The target was the toxin-antitoxin biofilm protein TabA.

Target sequence: MILDTLSNAAKYAGLKVGISEAFGFLDQPGLADLEDGKYEILGDRVFALVQRRSGRKIEGALLEGHRRYIDIQYVISGEESMGWSPREGLASSVEYNQEKDLEFFEGEPESIVRVPPTGFAVFLPSDAHLPLIGSGPIHKVVVKVAVG

Starting minibinder sequence: DKRVKEVEQRVKEHKKEAKKRVEKRGGGEAAKEETEFLNKVLDAAAKALLKKYGKKDKNGKVTIDEAGFKIAMKQFDDFFDQFI

This is the structural model for those sequences.
Amino acid sequence: MILDTLSNAAKYAGLKVGISEAFGFLDQPGLADLEDGKYEILGDRVFALVQRRSGRKIEGALLEGHRRYIDIQYVISGEESMGWSPREGLASSVEYNQEKDLEFFEGEPESIVRVPPTGFAVFLPSDAHLPLIGSGPIHKVVVKVAVG
Amino acid sequence: DKRVKEVEQRVKEHKKEAKKRVEKRGGGEAAKEETEFLNKVLDAAAKALLKKYGKKDKNGKVTIDEAGFKIAMKQFDDFFDQFI
């Protein structure tokens, strides 16, 4: 997984085709004024989900994984922490759903990291993650970048 | 115990609400598949909360105290609101 701030994003542009476009979307003027919803950046290969959510306690939350997309989880405002574990060796709690590109795992995260406003975490298919840990409102963008 | 049964009842209520929301977006095989997936997610979330806040009595039966129950129920409702 990657943890950094938007000002350092340029060094990750070579990670995958579409990453540069993803960070360009996050760097746009008025990002914080966008309504919640889905925004296409490069059709279904790169798209953003703008979200206003309440933080949750870690207890009872599930580690999740994706197979078809890389997650770039960017924090606009709020106090968000995210759980992380390596995907390898996790026991399944909900089997992979191809339509949702989503599966869930048993266990607690190996690490918990705070992602500050203007910060982001990148989760690859080899990364299980547990987002939205916090006690107040969280305004964030999840950009999906196709692996294939 | 009575609180564990209340968790089970809340799972049933959330499954019913999830089904209604999925059917409002469309019907048919896609709606059935999405409902089945969401039911599995709700069952897994409830299992995780009971594992975290539940304890076994001397007969091996799972129980949950009032403090743990209040936390678990709030977390389960918050989880539902995020995924359904």

All structures and outcomes described here were computed, and they remain predictions that no measurement has verified.

## Design 1: F37L/F79Y

F37, on the binder's second helix, lay against target loop residues V94, N97, K100 and L102, while F79, on the third helix, only grazed the target's R56. With F37L/F79Y, the design was predicted to bind about as tightly as the starting one, and neither change was kept. The smaller leucine still reached N97 and K100 but lost the hydrophobic V94 and L102, whereas the tyrosine settled against the target's R56, A61 and L62. A gain at one site may have offset a loss at the other.

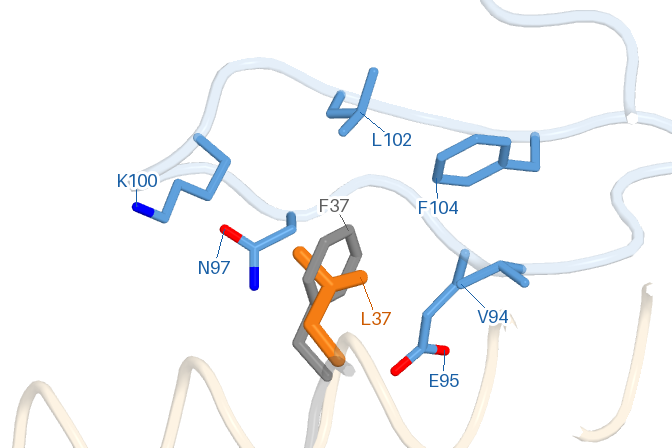
F37L beside target residues V94, N97, K100 and L102, with the old side chain in gray, the new one in orange and the target's residues in blue. Throughout, dashed lines are the polar contacts of just the one model drawn; the discussion ignores those that don't recur across predictions.

## Design 2: F37Q/K40T

F37Q/K40T replaced the same phenylalanine with a polar amide and removed the lysine that formed a salt bridge with the target's E95. This design was predicted to bind far more weakly than the start and was dropped. No reliable bound arrangement emerged. Losing a hydrophobic contact and a charge pair along one target loop was a plausible cause, though their shares could not be separated.

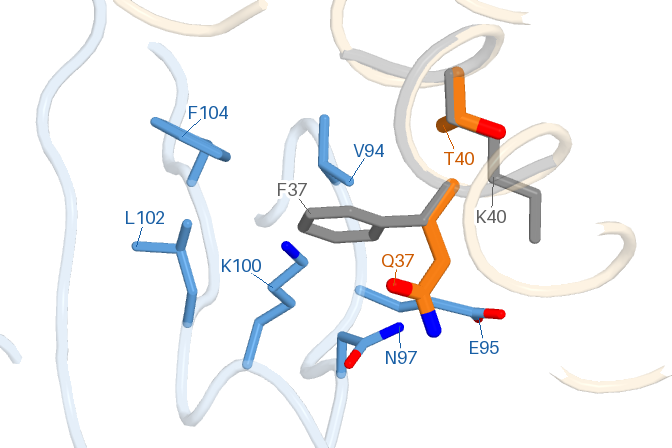
F37Q/K40T overlaid on the earlier design's pose, near target residues V94, E95, K100 and L102.

## Design 3: F37W

F37W enlarged the aromatic side chain facing the target's V94, N97, K100 and L102. The result was predicted to bind more tightly and became the best design so far. Tryptophan retained those partners, reached the target's E95 and F104, and formed a hydrogen bond to the E95 backbone. The indole probably suited this loop because it combines a broad nonpolar face with an NH donor that phenylalanine lacks.

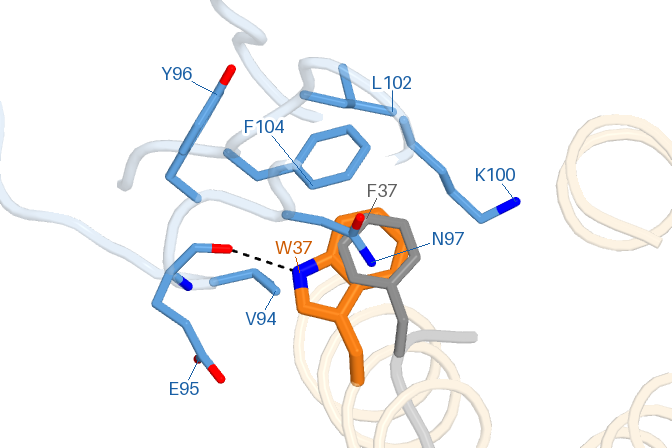
F37W among target residues V94, E95, N97, K100, L102 and F104.

## Design 4: K40L

The binder's K40 rested against the target's E95 and paired with its charge. K40L, which put a branched hydrocarbon there, was predicted to bind more weakly than the best design so far and was set aside. The binder adopted a different pose, with L40 against the target's K100, L102 and F104. Leucine may have drawn the helix toward the patch that W37 had occupied, at the expense of the earlier fit.

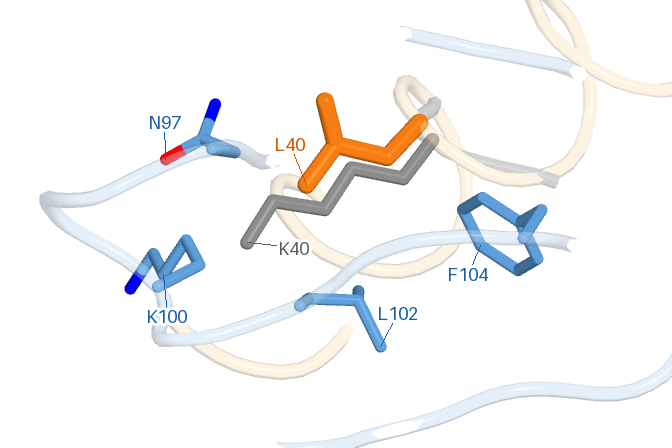
K40L near target residues N97, K100, L102 and F104, with the old binder overlaid on the new pose.

## Design 5: A48G

Farther along the second helix, A48G removed a methyl group that touched the target's G60. Predicted binding was essentially unchanged, and alanine stayed. Glycine hardly reached G60, while elsewhere the binder's Q82 gained contact with the target's R53. The methyl group seemed to contribute little by itself.

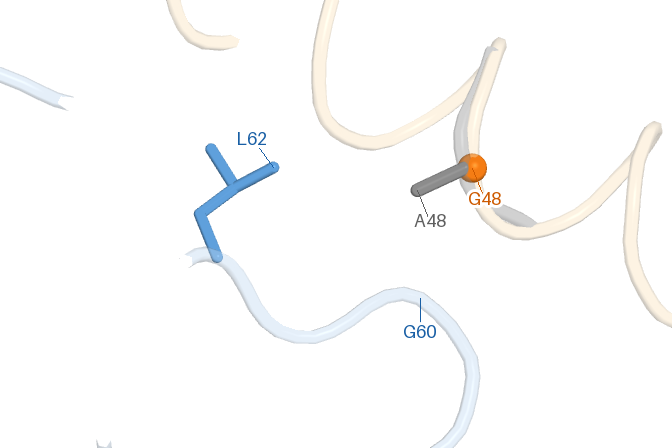
A48G opposite target residues G60 and L62.

## Design 6: W37T

W37T put a short, polar side chain in place of the indole that spanned the target's V94, E95, N97, K100, L102 and F104. The variant was predicted to bind much more weakly, so tryptophan was retained. The binder could no longer be placed on the target with confidence. As a lone change, this pointed to position 37 as an anchor, with threonine probably too small and polar to cover the patch.

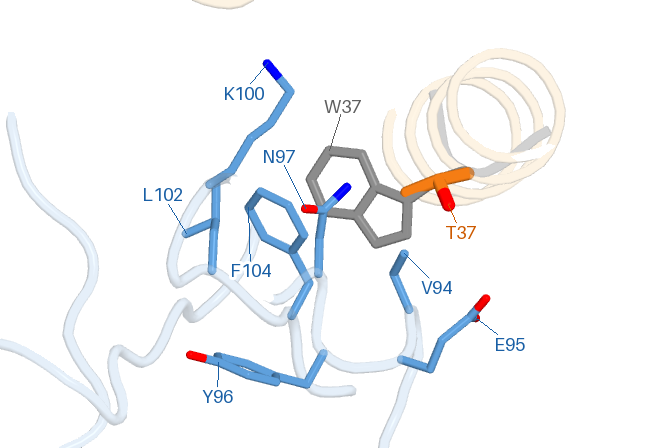
W37T superimposed on the earlier design's pose, with target residues V94, E95, N97, K100, L102 and F104.

## Design 7: W37F/Q75D

W37F/Q75D returned phenylalanine to the patch around the target's V94 and L102, and replaced a third-helix glutamine that touched the target's R56 and K57 and hydrogen-bonded to the K57 backbone. Together they gave a design predicted to bind more weakly, and neither was carried forward.

F37 lacked the hydrogen bond to the target's E95. D75 traded its backbone bond for a salt bridge with K57, but also sat near the target's negatively charged E59. The lost hydrogen bonds and the repulsion could each have contributed.

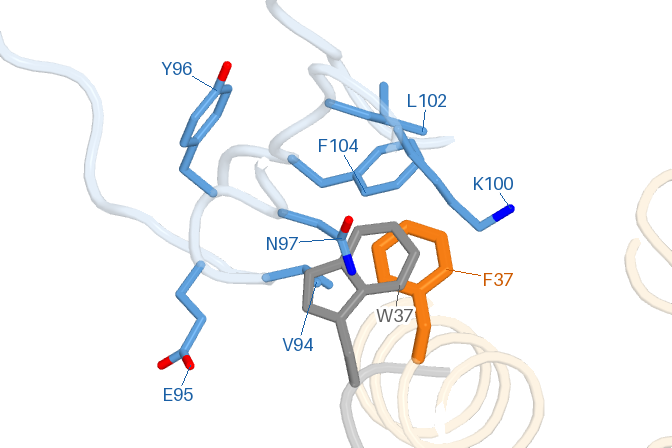
W37F alongside target residues V94, E95, N97, K100, L102 and F104.

## Design 8: A44S

A44S added a hydroxyl to a second-helix alanine that lay at the edge of contact with the target's L62, S93 and V94. It was predicted to bind more weakly than the best design so far and was discarded. Serine did form a hydrogen bond to the S93 backbone, but that bond may not have repaid the cost of stripping water from a hydroxyl between nonpolar side chains.

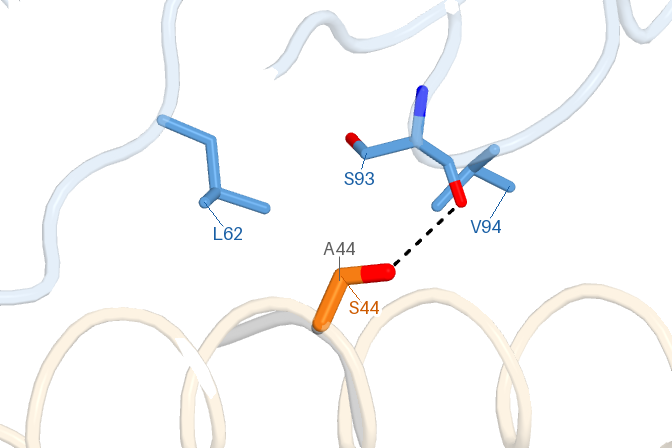
A44S next to target residues L62, S93 and V94.

## Design 9: I71Y/F83H

On the binder's third helix, I71 touched the target's K57, and F83 lay against the target's L102 and F104. The I71Y/F83H design was predicted to bind more weakly and was not kept. Y71 still met K57, while H83 held F104 but lost L102. New contacts from binder F79 to target L62 and from binder Q82 to target L132 did not make up the difference. The smaller, more polar histidine was a likely cause, although it was not tested alone.

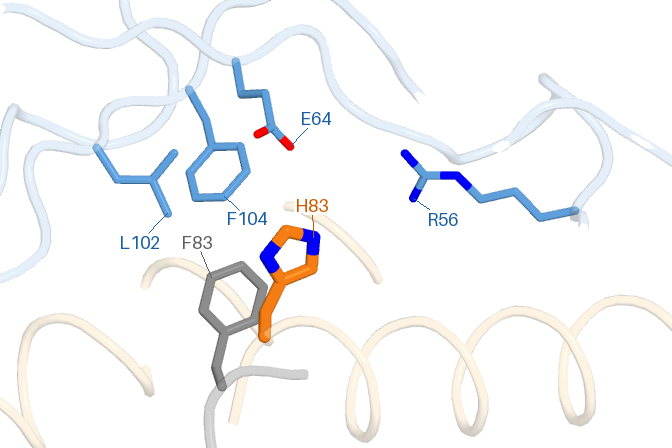
F83H with target residues R56, E64, L102 and F104.

## Design 10: Q82W/F83Y

Q82W/F83Y altered neighbors near the binder's C terminus, where Q82 only brushed the target's R53 and F83 covered the target's L102 and F104. This design was predicted to bind far more tightly, and it became the best design so far, carrying both changes along with W37.

W82 lay against R53, on a target strand, and against the target's L132. Y83 preserved the phenylalanine's contacts and added a hydrogen bond to the target's E64. An indole offers a broad surface to arginine and leucine, and a tyrosine hydroxyl suits a carboxylate at the rim of a hydrophobic patch. Either or both could have produced the gain.

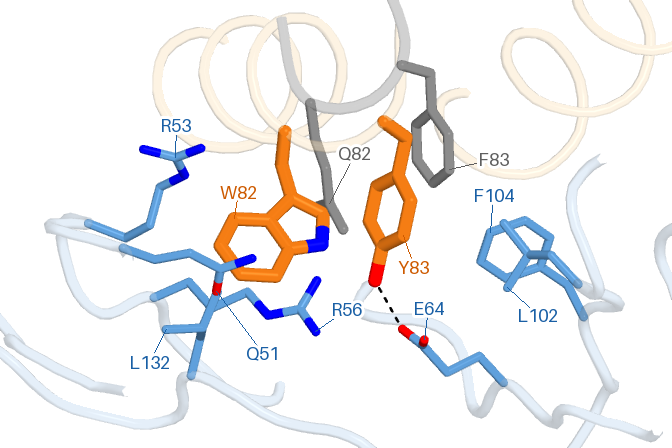
Q82W/F83Y amid target residues R53, R56, E64, L102, F104 and L132.

## Design 11: K52A

K52A trimmed a second-helix lysine that leaned on the target's E59. The trimmed design was predicted to bind more tightly and took over as the best design so far. Alanine still touched E59, and the binder's A48 now reached the target's L62. The lysine had formed no salt bridge in the preceding best design, so removing it may have cost little while letting the helix sit more snugly.

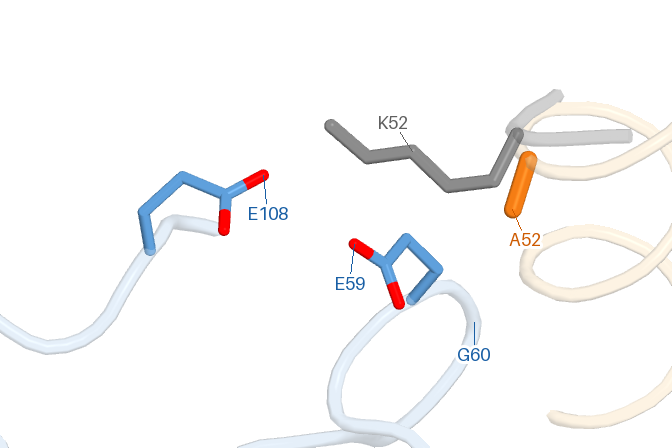
K52A near target residues E59, G60 and E108.

## Design 12: A45R/Q75N

The binder's A45 made only glancing contact with the target's G60 and L62, while its Q75 touched the target's R56 and hydrogen-bonded to the backbone at K57 and E59. With A45R/Q75N, the binder was predicted to bind far more weakly, and both changes were dropped.

R45 bonded to the G60 backbone and touched the target's A61, but brought its positive charge close to R56. N75, a methylene shorter than glutamine, lost the backbone bonds. Repulsion, added bulk and insufficient reach were all possible causes.

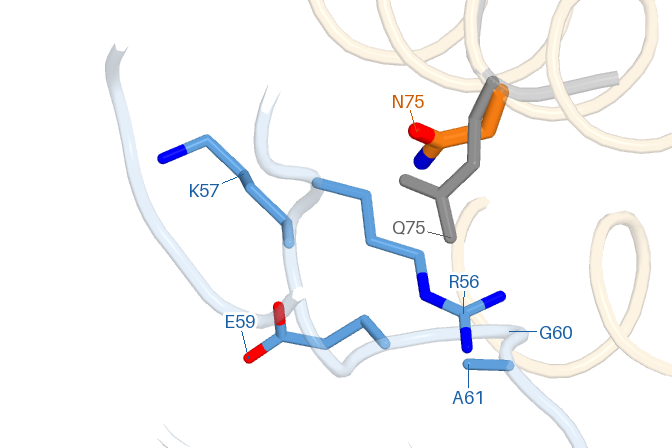
Q75N facing target residues R56, K57 and E59.

## Design 13: W37F

W37F was now made alone, at a tryptophan that contacted the target's V94, E95, N97, K100 and L102. The design was predicted to bind about as tightly as the best design so far, which kept W37. Phenylalanine gave up E95 and its backbone hydrogen bond, and the binder's V41 lost touch with V94. The contacts did not explain why tryptophan's earlier advantage had faded, though the changes adopted since may have reduced reliance on it.

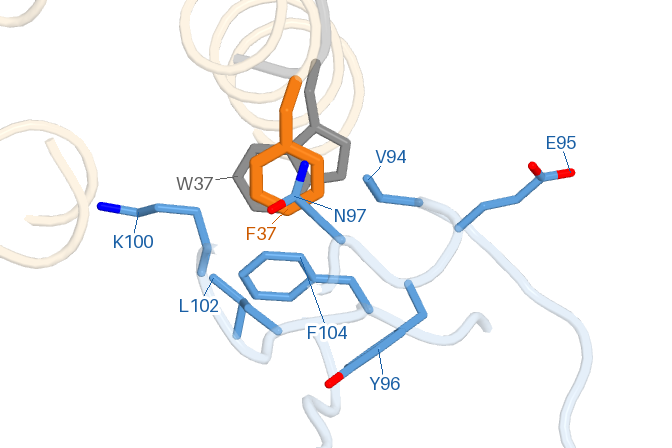
W37F set against target residues V94, E95, N97, K100 and L102.

## Design 14: A48Y

A48Y placed a large ring where alanine had fitted against the target's G60 and L62. The variant was predicted to bind much more weakly and was set aside. The pose shifted, with Y48 touching the target's E59, G60 and A61 and hydrogen-bonding to its K57 backbone. Meanwhile, the binder's E34 lost its salt bridge to target K100, and binder L49 and A52 lost their packing against G60 and E59. There was probably no room for tyrosine without displacing the helix.

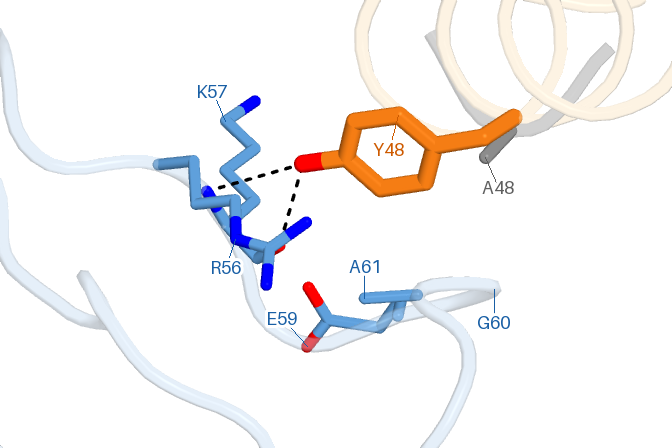
A48Y by target residues K57, E59, G60 and A61, with the old binder superimposed on the new pose.

## Design 15: T35I

T35I changed a second-helix threonine that had no lasting contact with the target. It made no appreciable difference to predicted binding and was not adopted. Isoleucine likewise found no steady partner, so its extra hydrophobic surface presumably went unused.

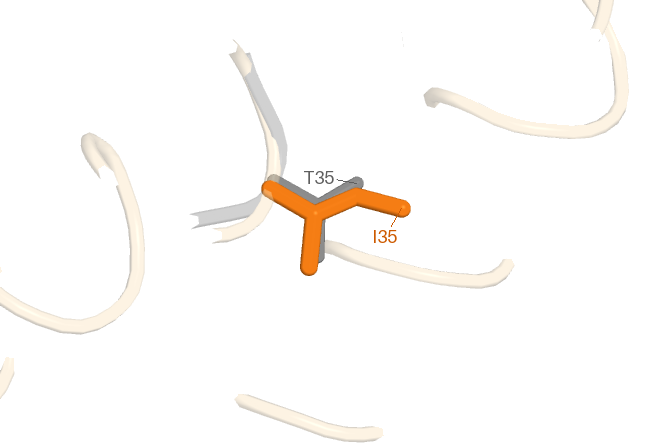
T35I on the binder, with no target residue close enough to be drawn.

## Design 16: K40Q/L49E

K40Q/L49E neutralized the lysine paired with the target's E95 and put an acid in place of a leucine touching the target's G60. The design was predicted to bind neither more tightly nor more weakly to any clear degree, and the best design so far stood. Q40 only skimmed the target's V94 and E95, the binder's W37 lost its packing against E95, and E49 maintained contact with G60. The salt bridge thus appeared dispensable here, suggesting that K40L may have suffered from more than the loss of charge.

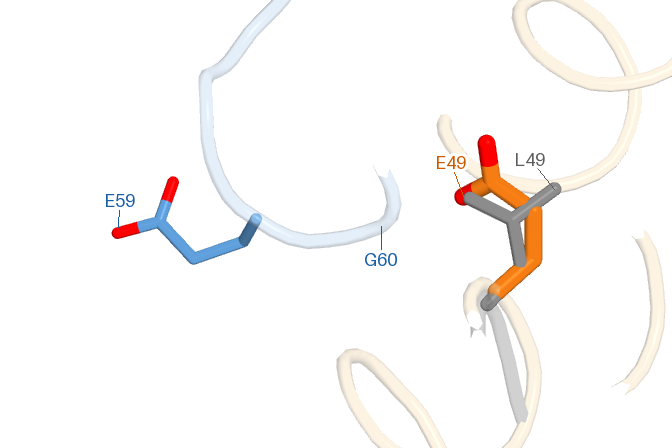
L49E beside target residues E59 and G60.

## What the predictions favored

The best design overall carried F37W/K52A/Q82W/F83Y and was predicted to bind far more tightly than the start, with a confidently modelled interface.

Final sequence: DKRVKEVEQRVKEHKKEAKKRVEKRGGGEAAKEETEWLNKVLDAAAKALLKAYGKKDKNGKVTIDEAGFKIAMKQFDDFFDWYI

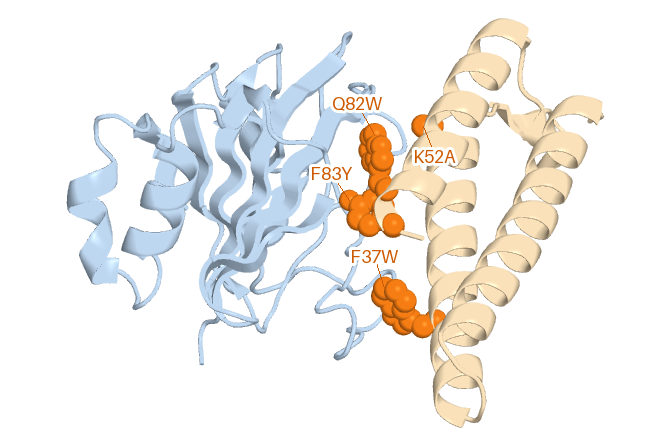
The whole final complex, with the target in pale blue, the binder in pale orange and the side chains that differ from the start as orange spheres.

The predictions favored aromatic side chains at two sites on the binder. Position 37 needed a sizable hydrophobic group against the target loop from V94 to L102: tryptophan did best at first, although phenylalanine matched it later. At positions 82 and 83, the favored pair was a tryptophan over the target's R53, R56 and L132 and a tyrosine that covered its L102 and F104 while hydrogen-bonding to E64.

Along the target loop from R56 to L62, small side chains suited the binder's second helix, with alanine at 44, 45, 48 and 52 and glycine tolerated at 48. Glutamine at binder position 75 had the reach to bond with that loop's backbone, though its replacements were tested only alongside other changes. The binder's E34 and K40 supplied salt bridges to the target's K100 and E95, the latter apparently optional.

In the binder, the predictions disfavored a small polar residue at 37, leucine at 40, serine at 44 and a bulky ring at 48. Paired changes also cautioned, less firmly, against histidine at 83 and against placing like charges beside the target's R56 or E59.